Target sequence, bis(5'-nucleosyl)-tetraphosphatase [asymmetrical]: MAVRACGLIVFRLLANCVPPKDNIEYLLLQTSYGKHHWTPPKGHVDPGEDDLTTALRETQEEAGLTAEHLRVIDGFVQQLRYEVQGKPKEVLYWLAELRDPETELTLSDEHQDYRWARLEDACSLAQYKDMQDTLRAAHQYLETWKHKQ

Starting minibinder, 66 residues: QKNYSPRERLRRRLLWQIRKRRRRVGLSTPLSRITAAQVAAMTDEEVEAHLQQLYKEDGYDPDYDP

Here is the predicted structure of the unmutated complex.
Amino acid sequence: MAVRACGLIVFRLLANCVPPKDNIEYLLLQTSYGKHHWTPPKGHVDPGEDDLTTALRETQEEAGLTAEHLRVIDGFVQQLRYEVQGKPKEVLYWLAELRDPETELTLSDEHQDYRWARLEDACSLAQYKDMQDTLRAAHQYLETWKHKQ
Amino acid sequence: QKNYSPRERLRRRLLWQIRKRRRRVGLSTPLSRITAAQVAAMTDEEVEAHLQQLYKEDGYDPDYDP
Repeated sequence: MAVRACGLIVFRLLANCVPPKDNIEYLLLQTSYGKHHWTPPKGHVDPGEDDLTTALRETQEEAGLTAEHLRVIDGFVQQLRYEVQGKPKEVLYWLAELRDPETELTLSDEHQDYRWARLEDACSLAQYKDMQDTLRAAHQYLETWKHKQ
Repeated sequence: QKNYSPRERLRRRLLWQIRKRRRRVGLSTPLSRITAAQVAAMTDEEVEAHLQQLYKEDGYDPDYDP
């Protein structure tokens, strides 16, 4: 059976940006171990837990952001599939807005740094093609969503 | 944020992973039964070895983790 992880692409909308339409930043967390890669908050599904609940729980554990800080954006879920040591793994990412862009994060010991980054910088930090594709898909979705709000 | 030394952060990371394992399997595996006192007594190399074993068993690859 595939190992499943769920995560949350957290974004914030900046006021008074130059240029004004480049106002979306994405949250990336840097691991404190291994090669110190950057991803959105994510983690494995616990027994009996549904996927979105997992994504929200892992975001609270890893970044200190509770469900009250966040607005989950309807209509977006991105799935990644790959192998870990010959076993299938899948990762599901939802999309959520940080309601107050000035909210302070509290990292767990699994992460040593965090960044709010615009799309191209976020993709550069993430490095993994699948994650870059996921961030670009989220951005494309948000450009449409943002104009319908 | 607290200012922990690198040695303290390494041990806190292992304890965090053990706590996550316990949520999934309780005390049913040897790795989930490791105590805070035991982690405190480990060398850095022992802590790293346990972390690598936890990552492997829990389906995590630190070199490819999108």

The site has an acidic flank, including target Asp46, Glu58, Glu61, Asp109 and Glu110, which faces the binder's first helix. The binder's C-terminal tail runs among target Tyr33, His37, Lys42, Tyr82 and Tyr128. The structures and binding effects described here, however plausible, are computed predictions rather than measurements. Each trial alters the current lead, initially the starting design.

## Trial 1: positions 12 and 23

Changing arginine 12 to tyrosine and arginine 23 to alanine is classed as strongly affinity-reducing in the prediction. In the lead, these first-helix arginines form salt bridges, Arg12 with target Asp109 and Arg23 with target Asp46 and Glu61. The variant cannot be placed reliably, perhaps because both positive charges are gone.

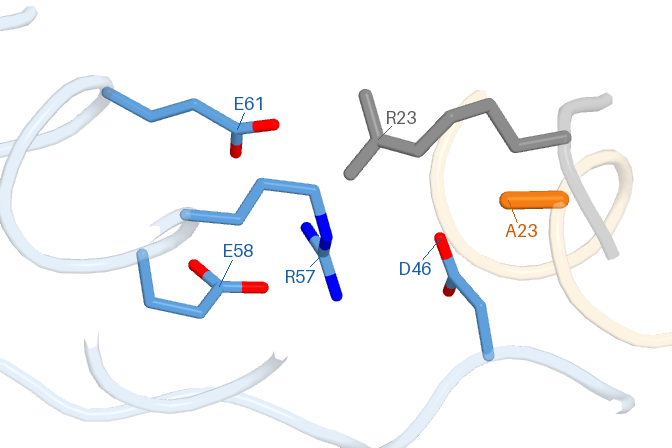
Arginine 23 to alanine near target Asp46, Arg57, Glu58 and Glu61, with the old side chain gray, the new one orange and target residues blue. Dashes in these pictures mark polar contacts in a single prediction; the discussion ignores those that don't recur across predictions.

## Trial 2: positions 23 and 65

Arginine 23 to threonine with aspartate 65 to alanine can be thought of as a large predicted downgrade to binding. In the tail, Asp65 hydrogen-bonds to target His37 and pairs with target Lys42. The variant's pose is uncertain, but neither replacement can form its predecessor's salt bridges.

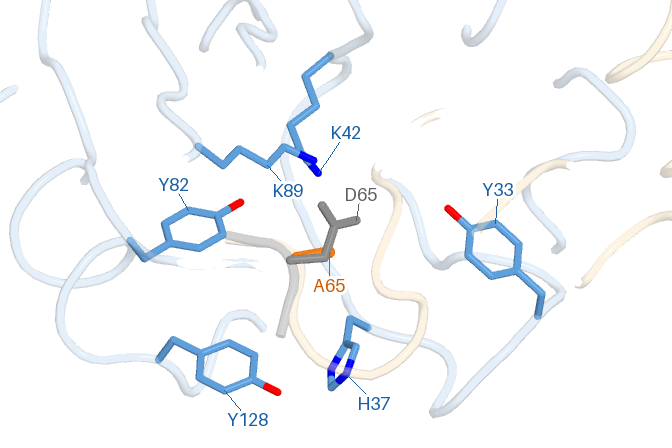
Aspartate 65 to alanine near target His37, Lys42 and Tyr128.

## Trial 3: positions 24 and 58

Versus the current lead, arginine 24 to lysine with aspartate 58 to proline is predicted to bind worse. Binder Arg24 rests against target Pro47, while binder Asp58 makes a backbone hydrogen bond to target His44. No dependable pose emerges. Lysine retains the charge, and proline may distort the third helix, but their effects cannot be separated.

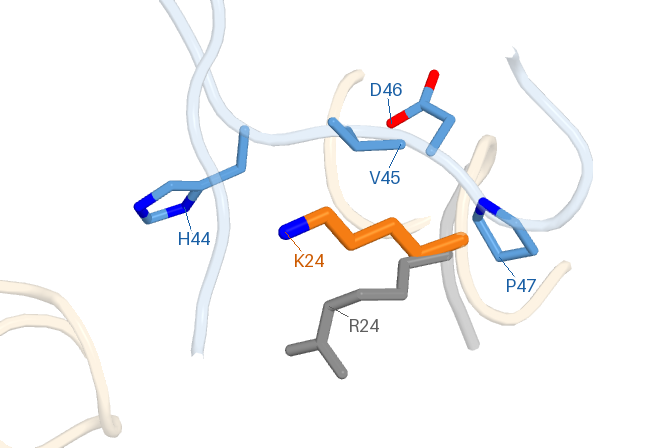
Arginine 24 to lysine near target His44, Asp46 and Pro47.

## Trial 4: positions 13 and 23

Arginine 13 to lysine with arginine 23 to asparagine yields a binder expected to grip the target far less firmly. Arg13 hydrogen-bonds to target Ser32 and lies against target Tyr33, contacts that lysine may not reproduce. The pose is again unresolved. Every uncharged replacement for Arg23 has fared badly, suggesting that its charge matters, although none comes alone.

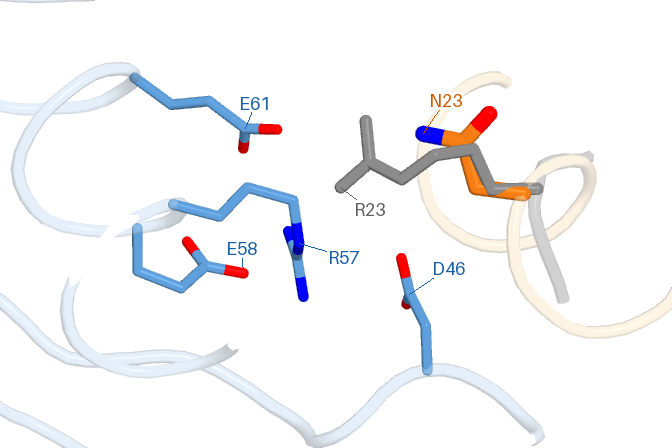
Arginine 23 to asparagine near target Asp46, Glu58 and Glu61.

## Trial 5: positions 1 and 24

With glutamine 1 to lysine and arginine 24 to glutamate, the binder likely ranks far below the current lead in predicted binding. Gln1 only grazes target Leu107, whereas Arg24 meets target Pro47, next to Asp46. A glutamate may be repelled there, though no trustworthy pose is available to check this.

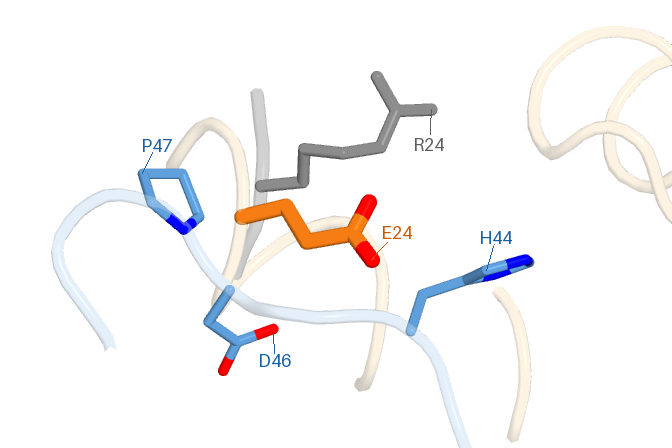
Arginine 24 to glutamate near target Asp46 and Pro47.

## Trial 6: positions 12 and 20

If tested, arginine 12 to glycine with lysine 20 to arginine is expected to come out behind the current lead. Position 20 keeps its salt bridge to target Glu58 and exchanges target Glu110 for Glu62. Gly12 loses the bridge to target Asp109 and may also loosen the helix, making it the likelier cause.

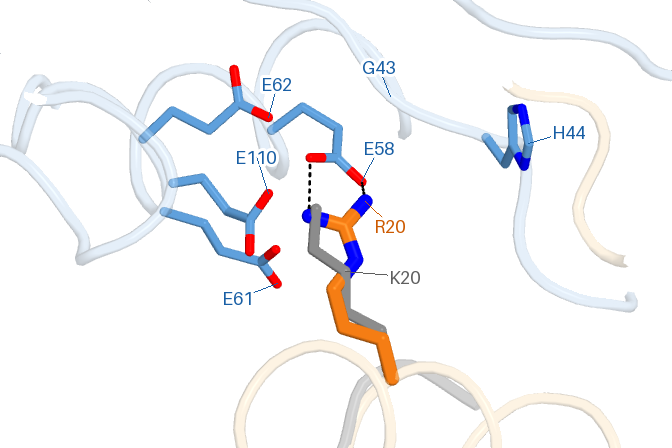
Lysine 20 to arginine near target Glu58, Glu62 and Glu110.

## Trial 7: positions 16 and 59

Changing tryptophan 16 to arginine and glycine 59 to phenylalanine is classed as affinity-enhancing in the prediction. Arg16 stays against target Ser108 and Glu110, giving up tryptophan's hydrogen bond to Glu110 and contact with Glu61 but bringing positive charge to an acidic surface. Gly59 offers only a backbone hydrogen bond to target Lys89, whereas Phe59 nestles against target Val3, Val84, Gln85 and Lys87. Binder Lys56 also gains a backbone hydrogen bond to target Gln85. Either substitution may be responsible, and both are carried forward.

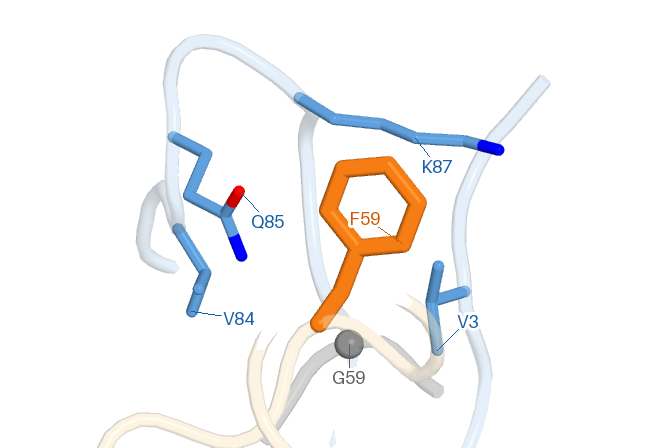
Glycine 59 to phenylalanine near target Val3, Val84, Gln85 and Lys87.

## Trial 8: positions 56 and 64

Lysine 56 to glutamate with tyrosine 64 to arginine amounts to a predicted downgrade to binding. Glu56, in the third helix, still touches target Gln85 but loses the backbone hydrogen bond. Arg64 preserves contact with target Tyr82 and Tyr128 and turns a hydrogen bond to target Asp130 into a salt bridge. That looks favorable, so the cost may lie with Glu56, or with binder Lys20 losing its bridge to target Glu58.

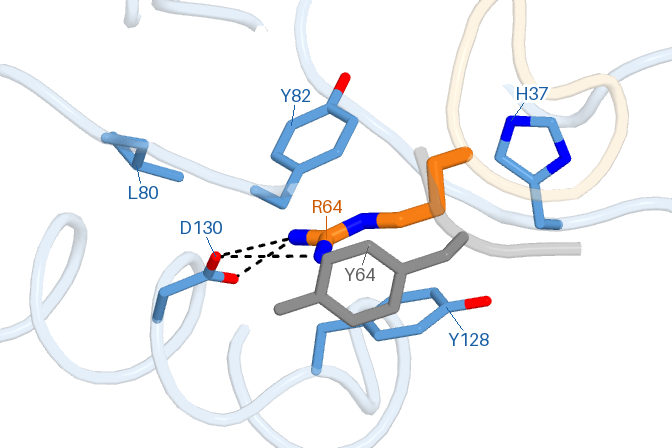
Tyrosine 64 to arginine near target Tyr82, Tyr128 and Asp130.

## Trial 9: positions 56 and 59

Versus the current lead, lysine 56 to leucine with phenylalanine 59 to histidine binds worse in the model. Leu56 scarcely reaches target Gln85, and His59 keeps target Val3 and Lys87 but leaves Val84 and Gln85. A smaller, more polar ring may cover this patch less well, although the lost hydrogen bond at position 56 could also matter.

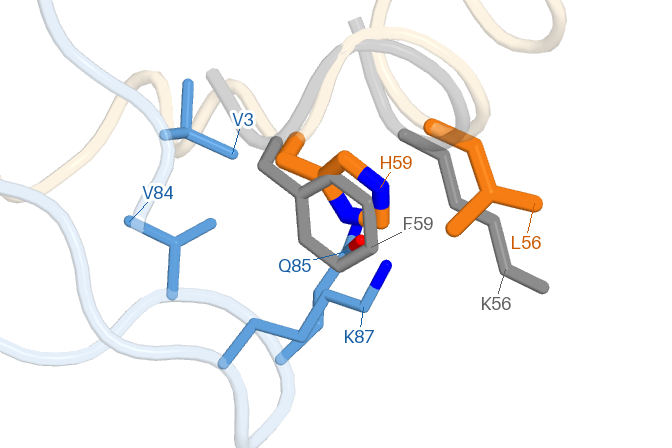
Phenylalanine 59 to histidine and lysine 56 to leucine near target Val3, Val84, Gln85 and Lys87.

## Trial 10: positions 64 and 65

Tyrosine 64 to histidine with aspartate 65 to glutamine gives a much weaker predicted grip on the target. His64 remains against target Tyr82 and Tyr128 but no longer bonds to Asp130. Gln65 merely touches target His37, without aspartate's hydrogen bonds or its salt bridge to target Lys42. The tail probably depends on these polar anchors.

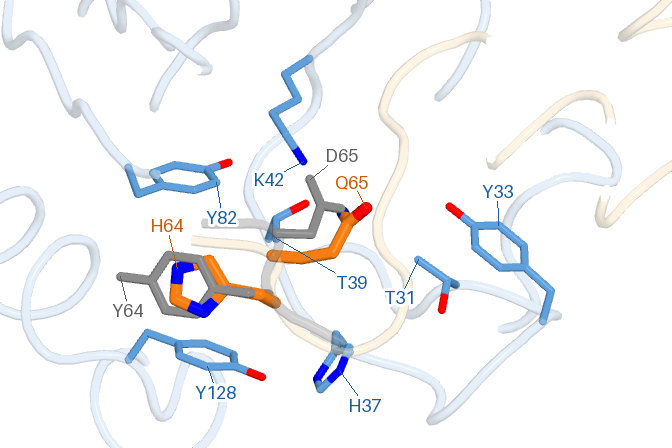
Aspartate 65 to glutamine and tyrosine 64 to histidine near target His37, Lys42, Tyr82 and Tyr128.

## Trial 11: positions 17 and 64

With glutamine 17 to arginine and tyrosine 64 to arginine, the binder likely ranks above the current lead in predicted binding. Arg17 replaces a hydrogen bond to target Glu110 with a salt bridge. Arg64 again lies against target Tyr82 and Tyr128 and pairs with Asp130, while its backbone bonds to target His37 and Lys42. Both substitutions are kept. The contrast with trial 8 suggests that Glu56 harms, Arg17 helps, or both.

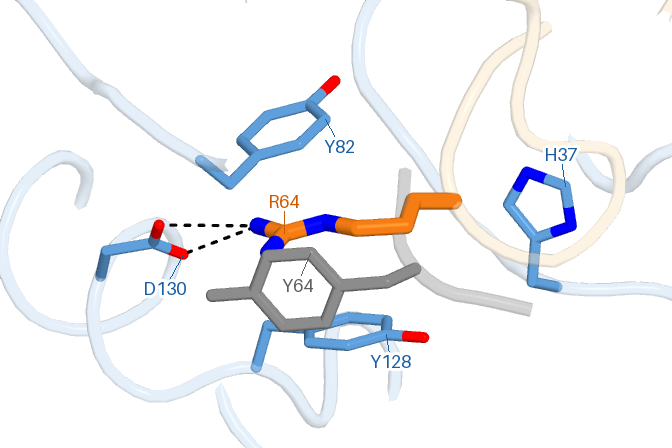
Tyrosine 64 to arginine near target His37, Tyr82, Tyr128 and Asp130.

## Trial 12: position 66

If tested, proline 66 to glutamine is expected to come out ahead of the current lead. The terminal proline by now only leans against target Lys42 and Glu62. Glutamine hydrogen-bonds to both, to target Thr39 and to the backbone of target Pro40, and touches target His111. Its amide can donate and accept hydrogen bonds, which plausibly suits this polar pocket. The gain belongs to this substitution alone, and it is retained.

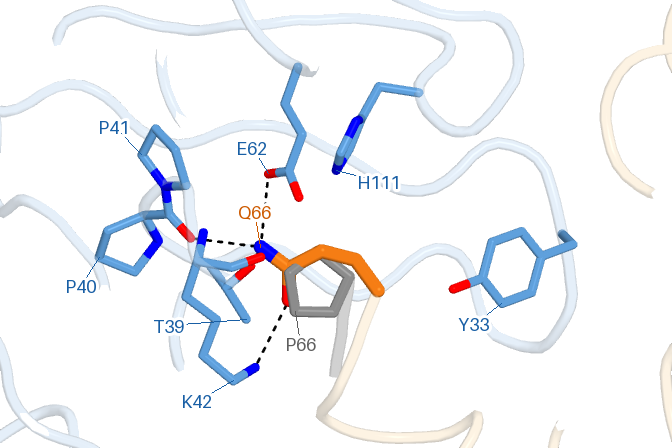
Proline 66 to glutamine near target Thr39, Pro40, Lys42, Glu62 and His111.

## Trial 13: position 64

Arginine 64 to serine is classed as strongly affinity-reducing in the prediction. The variant has no reliable pose, but serine is presumably too short to span target Tyr82 and Tyr128 and reach Asp130, as arginine and tyrosine both do. This lone substitution marks position 64 as a major contributor.

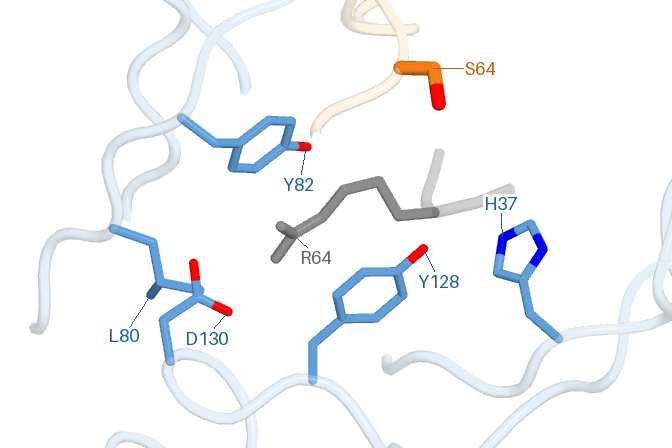
Arginine 64 to serine, with the variant laid onto the earlier design's pose, near target Tyr82, Tyr128 and Asp130.

## Trial 14: positions 20 and 55

Lysine 20 to alanine with tyrosine 55 to glutamate is best regarded as a large predicted downgrade to binding. Lys20 now bridges target Glu58 and Glu61, while Tyr55 only brushes target Tyr33 and Gln85. The variant's placement is uncertain. Losing the lysine's charge is the more obvious explanation, though Glu55 may contribute.

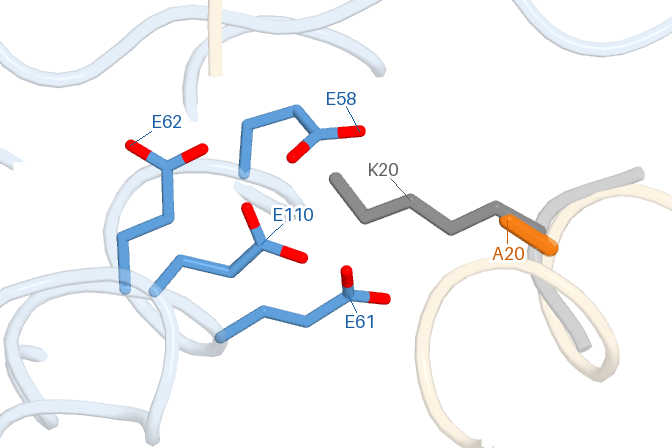
Lysine 20 to alanine near target Glu58, Glu61 and Glu62.

## Trial 15: positions 59 and 61

Versus the current lead, phenylalanine 59 to methionine with aspartate 61 to asparagine is predicted to bind far worse. Met59 keeps most of the ring's partners, exchanging target Gln85 for Val84, and Asn61 touches target Val84 as aspartate does. Elsewhere, binder Lys20 loses its bridge to target Glu61, and binder Lys56 its bond to target Gln85. These modest changes do not readily explain so large a drop.

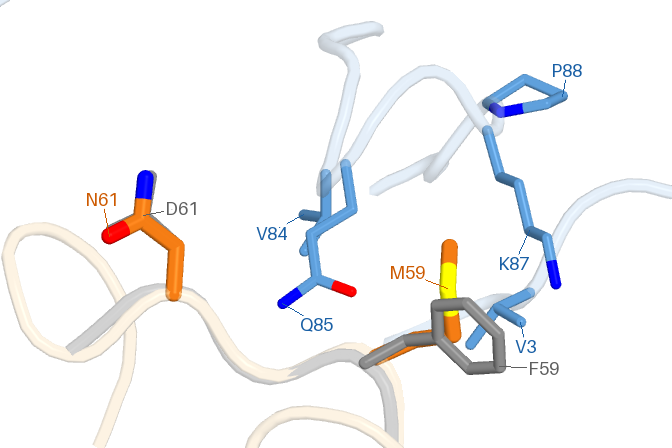
Phenylalanine 59 to methionine and aspartate 61 to asparagine near target Val3, Val84, Gln85 and Lys87.

## Trial 16: positions 60 and 61

Tyrosine 60 to histidine with aspartate 61 to asparagine yields a binder expected to hold the target far less firmly. In the lead, Tyr60 lies against target His44 and Asp61 against target Val84; the variant cannot be positioned with confidence. Asn61 is shared with the previous trial, hinting that the negative charge matters, though it forms no salt bridge with the target.

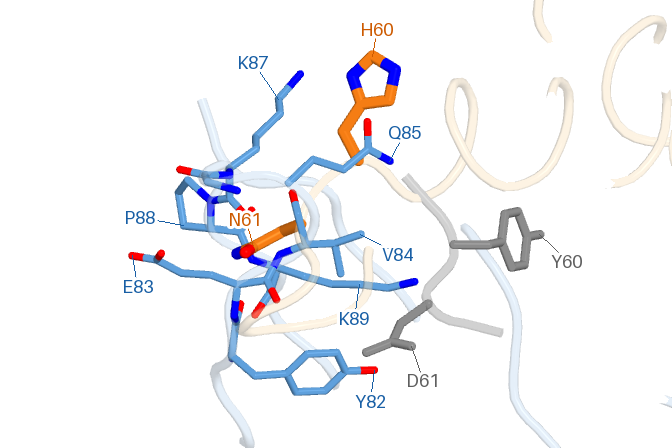
Tyrosine 60 to histidine and aspartate 61 to asparagine, with the variant laid onto the earlier design's pose, near target Val84, Lys87 and Lys89.

## Trial 17: positions 60 and 63

With tyrosine 60 to phenylalanine and aspartate 63 to asparagine, the binder likely ranks alongside the current lead in predicted binding. The ring at position 60 shifts from target His44 to Tyr33. Asn63 keeps the backbone hydrogen bonds to target His37 and Tyr128 and adds a bond to the backbone of target Lys35. The lost hydroxyl and charge appear dispensable together, but neither substitution is adopted.

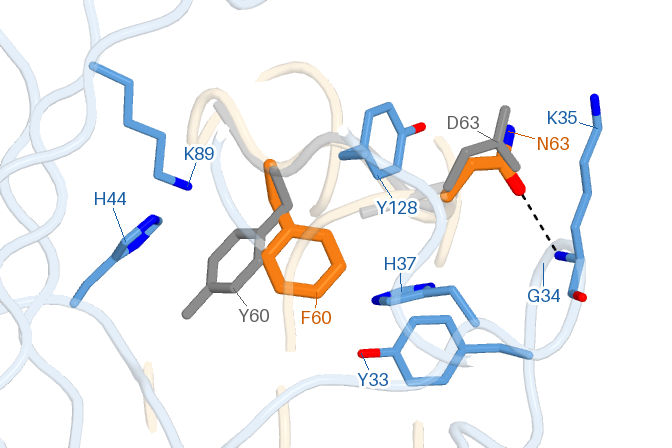
Aspartate 63 to asparagine and tyrosine 60 to phenylalanine near target Tyr33, Lys35, His37 and His44.

## The resulting design

The best design is that of trial 12, carrying Arg16, Arg17, Phe59, Arg64 and Gln66. It is predicted to bind far better than the start, with a confidently modelled interface.

Final sequence: QKNYSPRERLRRRLLRRIRKRRRRVGLSTPLSRITAAQVAAMTDEEVEAHLQQLYKEDFYDPDRDQ

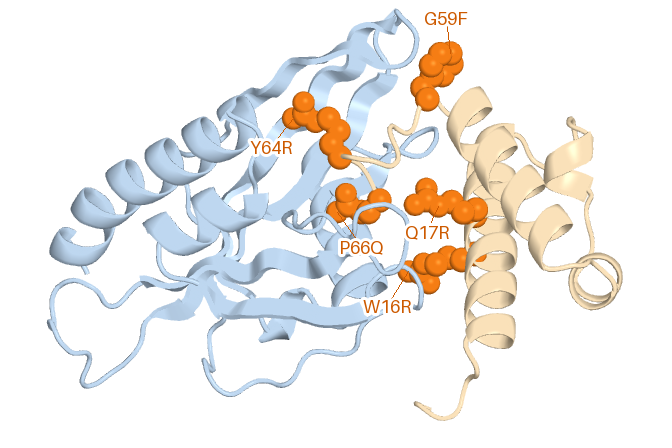
The final complex, with the target pale blue, the binder pale orange and side chains that differ from the start as orange spheres.

The predictions favor a positively charged first helix, with binder positions 12, 16, 17, 20 and 23 facing target Asp109, Glu110, Glu58, Glu61 and Asp46. In the tail, they favor phenylalanine at 59 against target Val3, Gln85 and Lys87, and aspartate at 65 paired with target Lys42 and Lys89. The firmest evidence, from single substitutions, supports a long side chain such as arginine at 64, reaching past target Tyr82 and Tyr128 to Asp130, and a hydrogen-bonding glutamine at 66. Positions 60 and 63 tolerate conservative change. The predictions disfavor shortening position 64 and, on the less certain evidence of paired substitutions, removing positive charge from the first helix, replacing Lys56, or neutralizing binder Asp61 or Asp65.